# Editing a nanobody against a bacterial thioredoxin family protein

Target, a bacterial thioredoxin family protein: MVENEGNSKARESIKSVKVLGLGCSRCKQLENVTRRAIEQLGLDVDFEHVSDPAKISSYGVMSMPALVIDGKVVSYGKVLKTEEVVELLKNLNQ

Starting nanobody, numbered sequentially along the chain: QVQLQESGGGLVQAGGSLRLSCTYSGQDVKILAVGWFRQAPGKERETVATIYLDDGVTQYADAVKGRFTISRDNAKDTVYLEMNSLKPEDTAVYYCASESITSGGIVYANWGQGTQVTVSS

Predicted starting complex, target first:
């Protein structure tokens, strides 16, 4: 039994997942696969599809759709498969 | 660092057209995409259109679909925004920006200085 020593951040769970996109079919597809991945893992996160051009601009992202986890852009300009999003979420939730 | 210069702005009547140009240059970095953004007085800057430089895939904000066209000329290191059927609500400072990646995999954006577009009613 090994404990993480003295770090309140060591096991912080994911709180926010966003898909950025201007409303294209690939943006909707990434939204769908991301929702499925969240459901498969049983995560309790705030999910949002951000399509407001001003909000998207604030992230500085041009390669859409993009995936943002807890404020960090983790994927640019592609539609991931559900399994790939599951792996991303598992790796970041550790 | 990537340098971007916008040109082609000006005053135009409603229903008219303008073509904006964005010429980019820079150090040994890979530019992935270029985007056009706009900011009207008192409003937040918003995404207008983006284009990937390698395959030419484009995306547009709903407000400009069917009226604006983003395109690229990789030989001239230039991205264009053709704006047709212009409306007074298109009045803004238009900025281009590049999305670049360093050899270390860091993605960042560089911004131009902006060009004014004014559409009179």
């Amino acid at each position: 039994m090994v404990e993480n020593e003295g770090n309140s951040k060591a096991r912080e769970s994911i709180k926010s997942v966003k898909v950025l996109g201007l409303g294209c079919s690939r943006c909707k597809q990434l939204e769908n696969v991301t929702r499925r991945a969240i459901e498969q893992l049983g995560l309790d996160v705030d999910f949002e599809h951000v399509s407001d051009p001003a909000k998207i601009s604030s992230y500085g992202v041009m390669s859409m759709p993009a995936l943002v986890i807890d404020g960090k852009v983790v994927s640019y300009g592609k539609v991931l498969k559900t399994e790939e999003v599951v792996e991303l979420l598992k790796n970041l939730n550790q | 660092q990537v340098q971007l210069q916008e040109s082609g702005g000006g005053l135009v009547q409603a229903g008219g057209s303008l073509r904006l140009s964005c010429t980019y240059s820079g150090q040994d970095v890979k530019i992935l995409a270029v985007g056009w953004f706009r900011q009207a007085p008192g409003k937040e800057r918003e995404t207008v259109a983006t284009i990937y430089l390698d395959d030419g895939v484009t995306q547009y904000a709903d407000a400009v679909k069917g009226r604006f066209t983003i395109s690229r000329d990789n030989a001239k290191d230039t991205v264009y925004l053709e704006m047709n059927s212009l409306k007074p609500e298109d009045t803004a400072v238009y900025y281009c920006a590049s999305e670049s990646i360093t050899s270390g995999g860091i993605v960042y954006a560089n911004w131009g200085q902006g060009t004014q577009v004014t559409v009179s009613s």

No binder here has been made or tested; all structures and binding effects are predictions.

## CDR1 and CDR3 at the interface

Q: The binder's G35 in CDR1 grazes target M62, and its V107 in CDR3 rests on target Y76. Does G35D/V107I compromise recognition?

A: Yes, predicted recognition suffers, and no reliable pose emerges. A charge beside a methionine may be costly, but the two edits cannot be judged separately. The starting design stays.

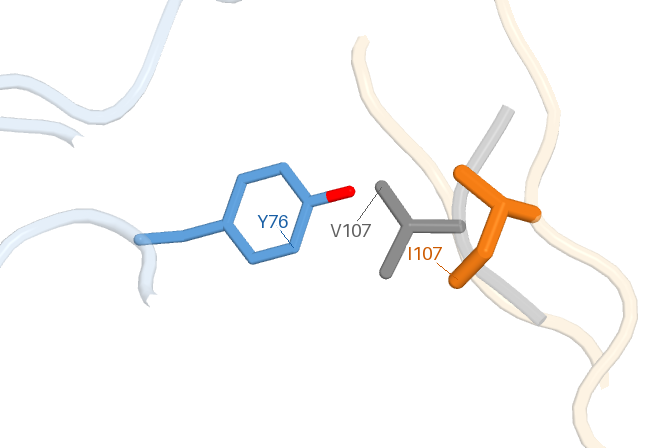
V107I near target Y76, overlaid on the earlier pose, with the old side chain gray, the new one orange and target residues blue. Here and below, any dashes link polar atoms that lie close in one sampled model; some don't hold up in repeat predictions, and the text doesn't count them.

## CDR2 and the target's C24 and R26

Q: The binder's V57 in CDR2 only brushes target R26. How does V57Y affect affinity?

A: Predicted affinity increases. The tyrosine lies against target C24 and R26, probably because its ring spans a gap that valine cannot. Elsewhere, binder R45 gains hydrogen bonds to target S57, and binder Q59 gains one to the backbone of target L22. This becomes the best design so far.

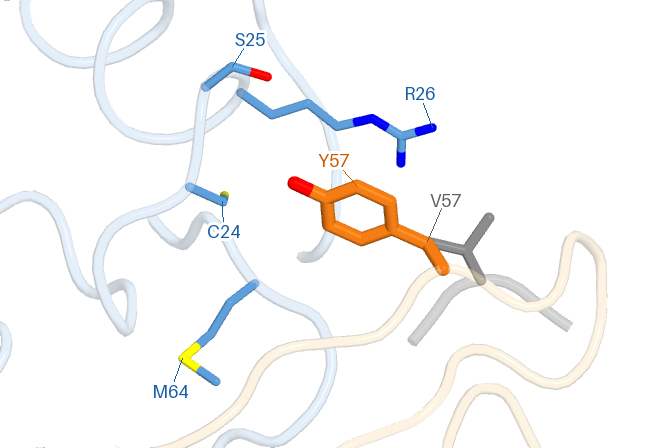
V57Y with target C24, S25, R26 and M64.

Q: Binder Y57 now sits against target C24 and R26. Is Y57W an improvement or a regression over the best design so far?

A: A large predicted regression, with no dependable pose. Tryptophan is also aromatic, but its double ring may be too bulky here.

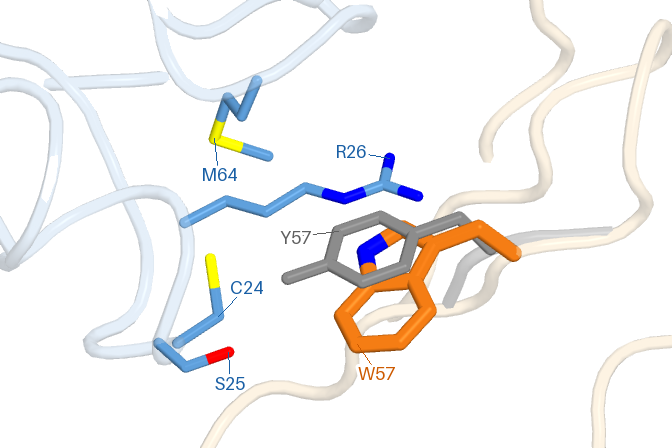
Y57W with target C24, S25, R26 and M64.

Q: Would Y57D, replacing that same ring, damage the interface?

A: Yes, predicted binding suffers badly, and the binder has no clear placement. Aspartate could in principle pair with target R26, but it is short and probably cannot replace the ring's packing.

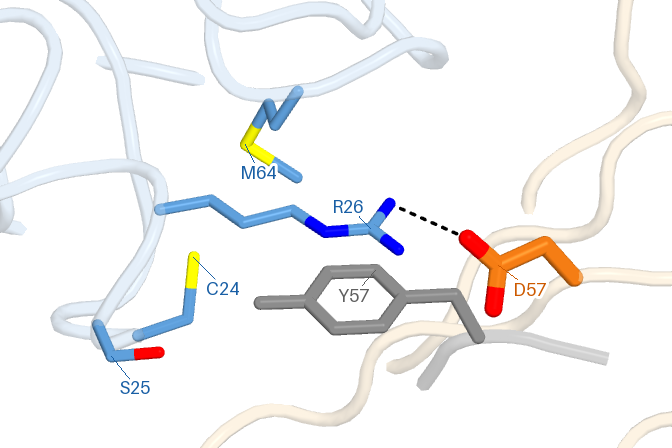
Y57D with target C24, S25, R26 and M64.

Q: With Y57R in place of the tyrosine at target C24 and R26, does the binder become less sticky?

A: Yes, it is predicted to be far less sticky, and its pose is uncertain. Arginine has the reach, but would bring a positive charge close to the target's own arginine.

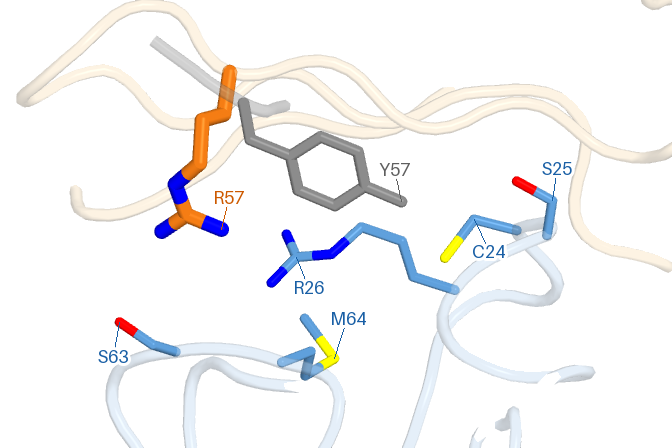
Y57R with target C24, S25, R26, S63 and M64.

Q: Also in CDR2, binder Y52 leans on target S63 and G77, while binder D55 has no consistent partner. Does Y52D/D55N do anything to binding?

A: Yes, it greatly weakens predicted binding, leaving no trustworthy pose. One edit removes a ring and the other a negative charge, and this trial cannot say which matters. Neither is kept.

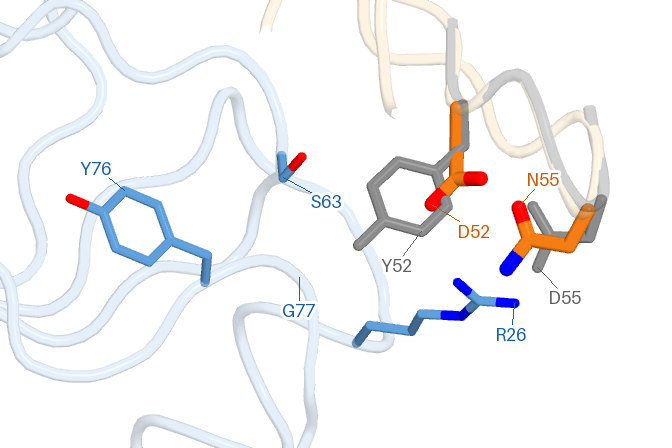
Y52D/D55N overlaid on the earlier pose, with target R26, S63, Y76 and G77.

## Around the target's M62 and M64

Q: Binder G35 makes only glancing contact with target M62. Does G35V compromise recognition?

A: Yes, predicted recognition is severely compromised, with no settled pose. A hydrophobic side chain usually suits a methionine neighbour, so the likely difficulty is lack of room.

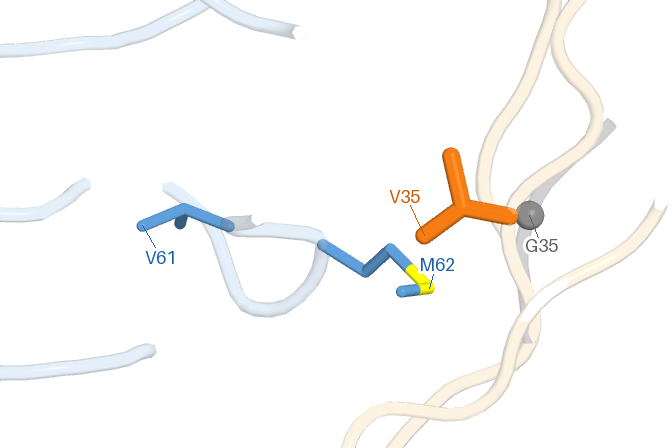
G35V overlaid on the earlier pose, with target V61 and M62.

Q: Binder Q59 in CDR2 hydrogen-bonds to the backbone of target L22 and M64 and presses against C24 and M64. What does Q59A do to affinity?

A: Predicted affinity falls sharply, and no reliable pose is found. Alanine has neither the length nor the amide for those bonds, suggesting that the glutamine is an anchor.

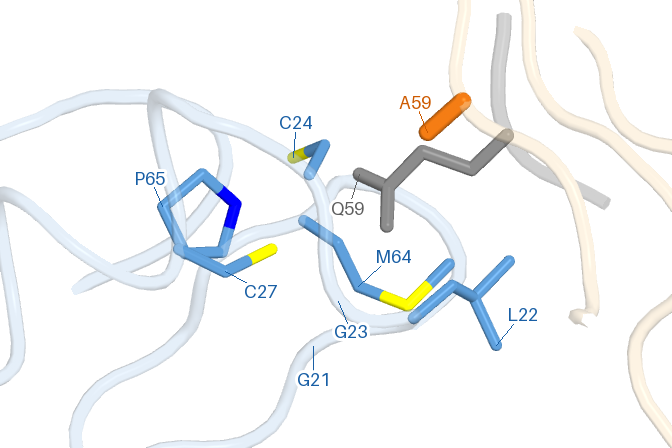
Q59A with target L22, C24, M64 and their neighbours.

Q: Back at the binder glycine that grazes target M62, is G35N an improvement or a regression?

A: A large predicted regression, again without a convincing pose. Polar and hydrophobic replacements both fare poorly, so the position may need the space or backbone freedom that glycine provides.

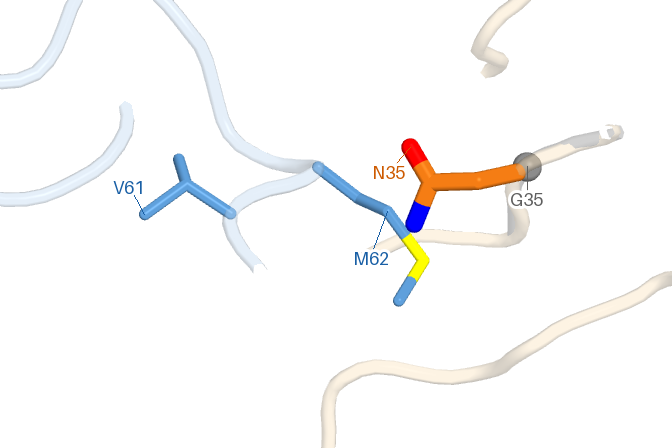
G35N overlaid on the earlier pose, with target V61 and M62.

Q: Binder A97, at the base of CDR3, nestles against target M62. Would A97S damage the interface?

A: Yes, predicted binding suffers. Serine still meets M62, but binder R45 and T47 lose their hydrogen bonds to the backbone of target S57, as does binder Q59 to that of target L22. A hydroxyl in this nonpolar spot may shift how the binder sits. Alanine stays.

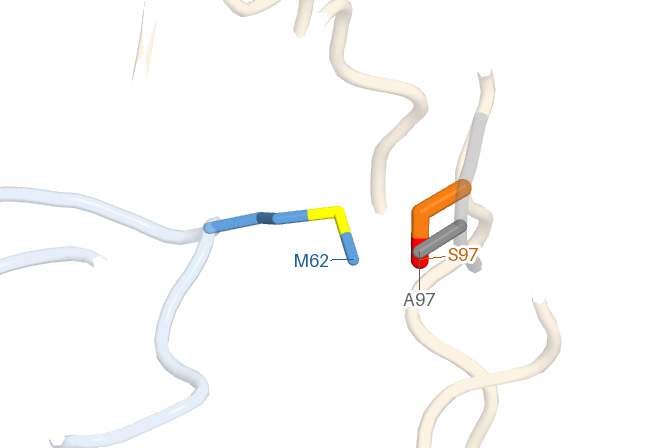
A97S with target M62.

## The loops facing the target's R26 and S63

Q: Binder Y57 still covers target C24 and R26. Does Y57E make the binder less sticky?

A: Yes, far less sticky in the prediction, with no clear pose. Glutamate reaches further than aspartate, yet an opposite charge to R26 again seems a poor substitute for the ring.

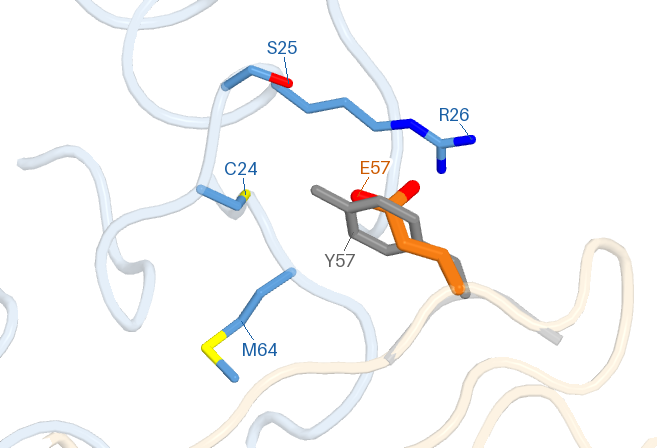
Y57E overlaid on the earlier pose, with target C24, S25, R26 and M64.

Q: Binder E99 in CDR3 hydrogen-bonds to the backbone of target M62 and S63 and to the S63 side chain, and lies against both residues and Y76. Does changing it along with the tyrosine, as Y57E/E99N, do anything to binding?

A: Yes, predicted binding is much weaker, and the pose is unresolved. Asparagine may be too short for that network, but Y57E alone already causes a large loss, so the effect of E99N is unknown.

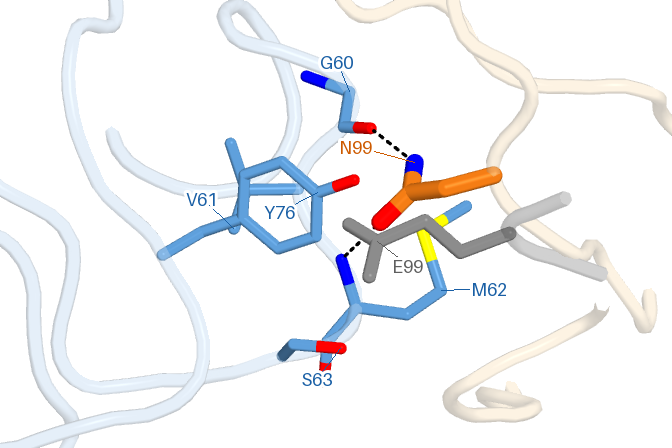
E99N with target G60, V61, M62, S63 and Y76.

Q: Binder L32 in CDR1 skims target S63, and binder Y52 rests on target S63 and G77. Does L32M/Y52D compromise recognition?

A: No, predicted recognition improves, and this becomes the best design so far. M32 still only skims S63, and D52 has no lasting target contact, so these contacts do not explain the gain, and neither edit can take sole credit. Since Y52D is tolerated here, D55N may have caused the earlier loss, unless L32M compensates.

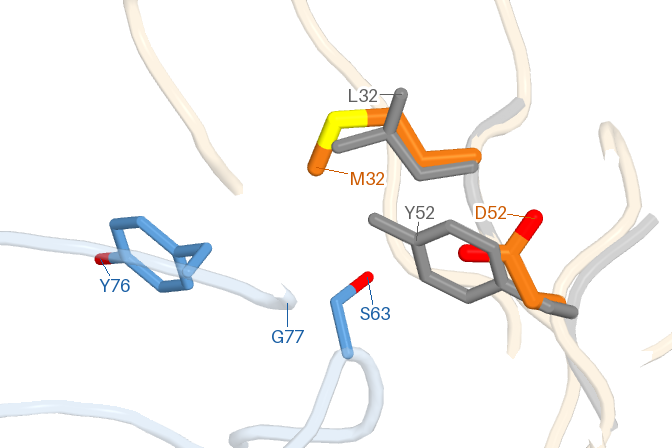
L32M/Y52D with target S63, Y76 and G77.

Q: In this design, binder D55 forms a salt bridge with target R26. How does D55G affect affinity?

A: Predicted affinity drops steeply, with no dependable pose. Glycine gives up the charge pair and may also loosen CDR2.

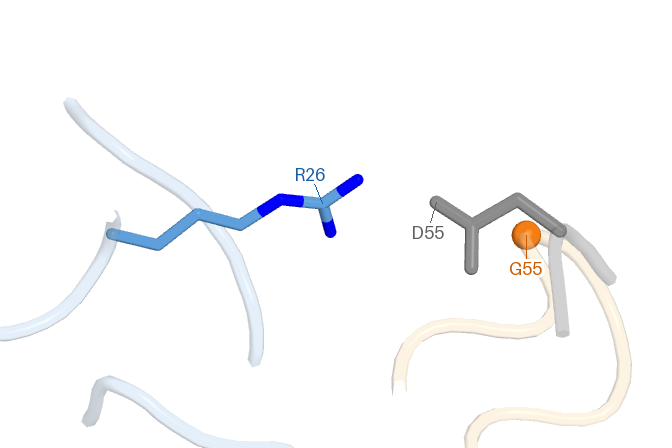
D55G overlaid on the earlier pose, with target R26.

Q: Binder A33 in CDR1 fits against target M62 and S63. Is A33G an improvement or a regression?

A: A large predicted regression. Glycine hardly reaches either residue, and binder E99 trades its packing against target S63 for target V61. The alanine methyl probably fills a small space that keeps this patch in register.

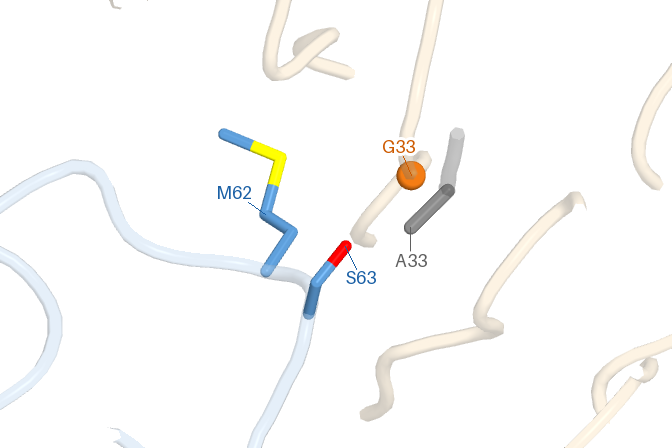
A33G with target M62 and S63.

Q: Would D55Y, replacing the binder aspartate paired with target R26, damage the interface?

A: Yes, predicted binding suffers greatly, and no firm placement emerges. A ring can stack on arginine, but here it would add bulk while removing the negative charge.

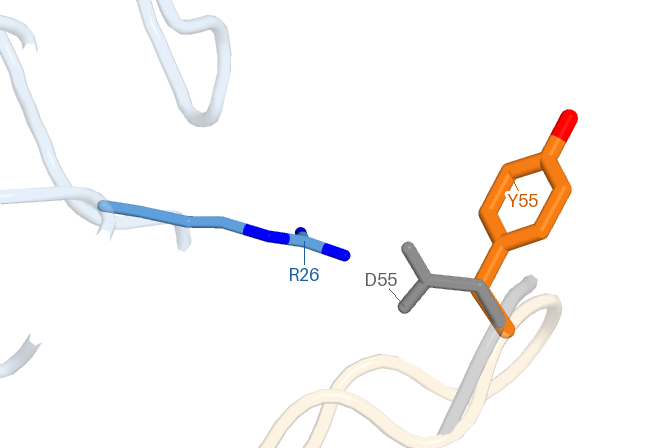
D55Y overlaid on the earlier pose, with target R26.

Q: Binder Y57 continues to lie across target C24 and R26. With Y57N, does the binder become less sticky?

A: Yes, it is predicted to be much less sticky. Asparagine keeps contact with R26 but loses C24, and binder R45 loses its hydrogen bonds to target S57. This undoes much of what came with V57Y, suggesting that the ring helps seat the whole binder.

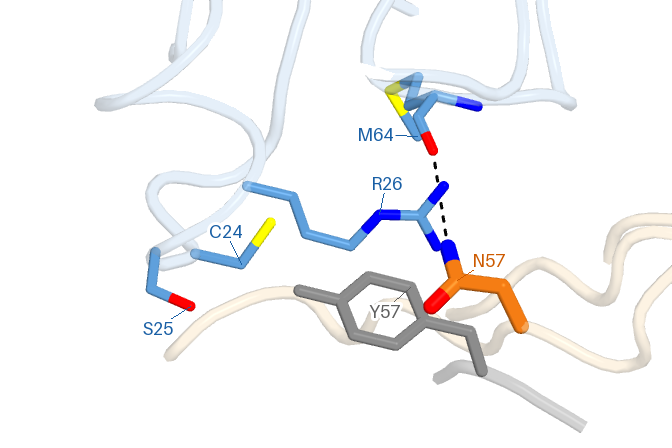
Y57N with target C24, S25, R26 and M64.

Q: Binder V34 in CDR1 lightly touches target M62, and binder D55 pairs with target R26. Does V34Q/D55E do anything to binding?

A: Yes, it greatly weakens predicted binding. Q34 still lightly touches M62 and E55 keeps the salt bridge, so the contacts leave the loss unexplained. Glutamine might disturb the nanobody's core, or the longer acid might strain CDR2, but neither edit is tried alone.

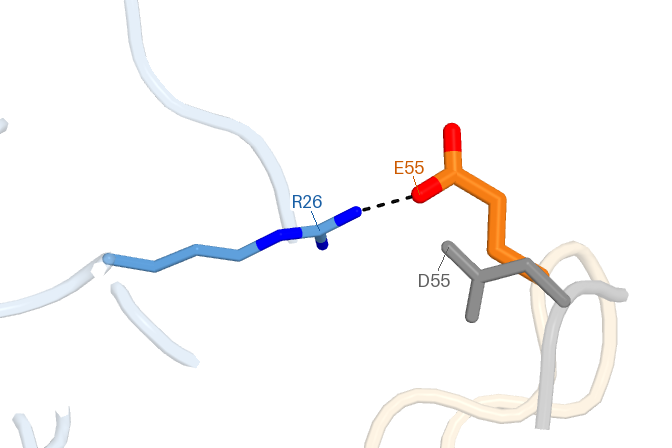
D55E with target R26.

## The whole interface

The best design overall carries L32M/Y52D/V57Y. It is predicted to bind far better than the start, though its modelled interface is only moderately certain.

Final nanobody: QVQLQESGGGLVQAGGSLRLSCTYSGQDVKIMAVGWFRQAPGKERETVATIDLDDGYTQYADAVKGRFTISRDNAKDTVYLEMNSLKPEDTAVYYCASESITSGGIVYANWGQGTQVTVSS

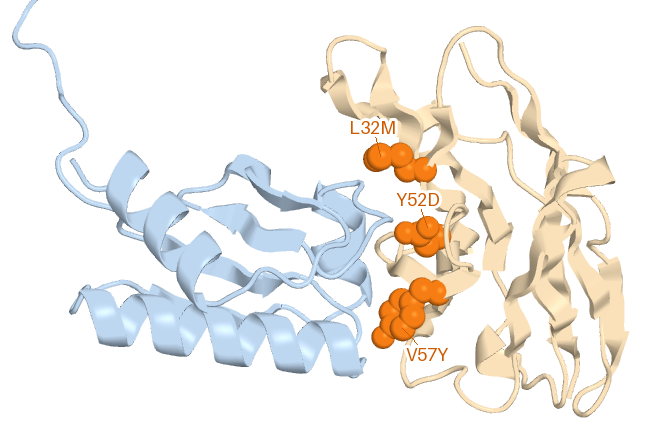
The final complex, with the target pale blue, the binder pale orange and side chains that differ from the start as orange spheres.

Around target M62, the predictions favor small binder residues: glycine at 35 and alanine at 33 and 97. Binder F37 and T50 also pack there, while binder E99 hydrogen-bonds to target M62 and S63 and joins binder V107 against target Y76.

At target C24 and R26, they favor tyrosine at binder position 57, with aspartate at 55 supplying a salt bridge to R26. Glutamine at binder position 59 ties down the backbone of target L22 and M64. Binder framework residues R45, E46, T47 and A61 meet the target helix at P53, A54 and S57, though no trial edits them.

The predictions argue against adding a side chain at binder position 35, removing the methyl at 33, putting a hydroxyl at 97, shortening 59 or removing the charge at 55. At 57, they disfavor a larger ring, a charge or a small polar residue.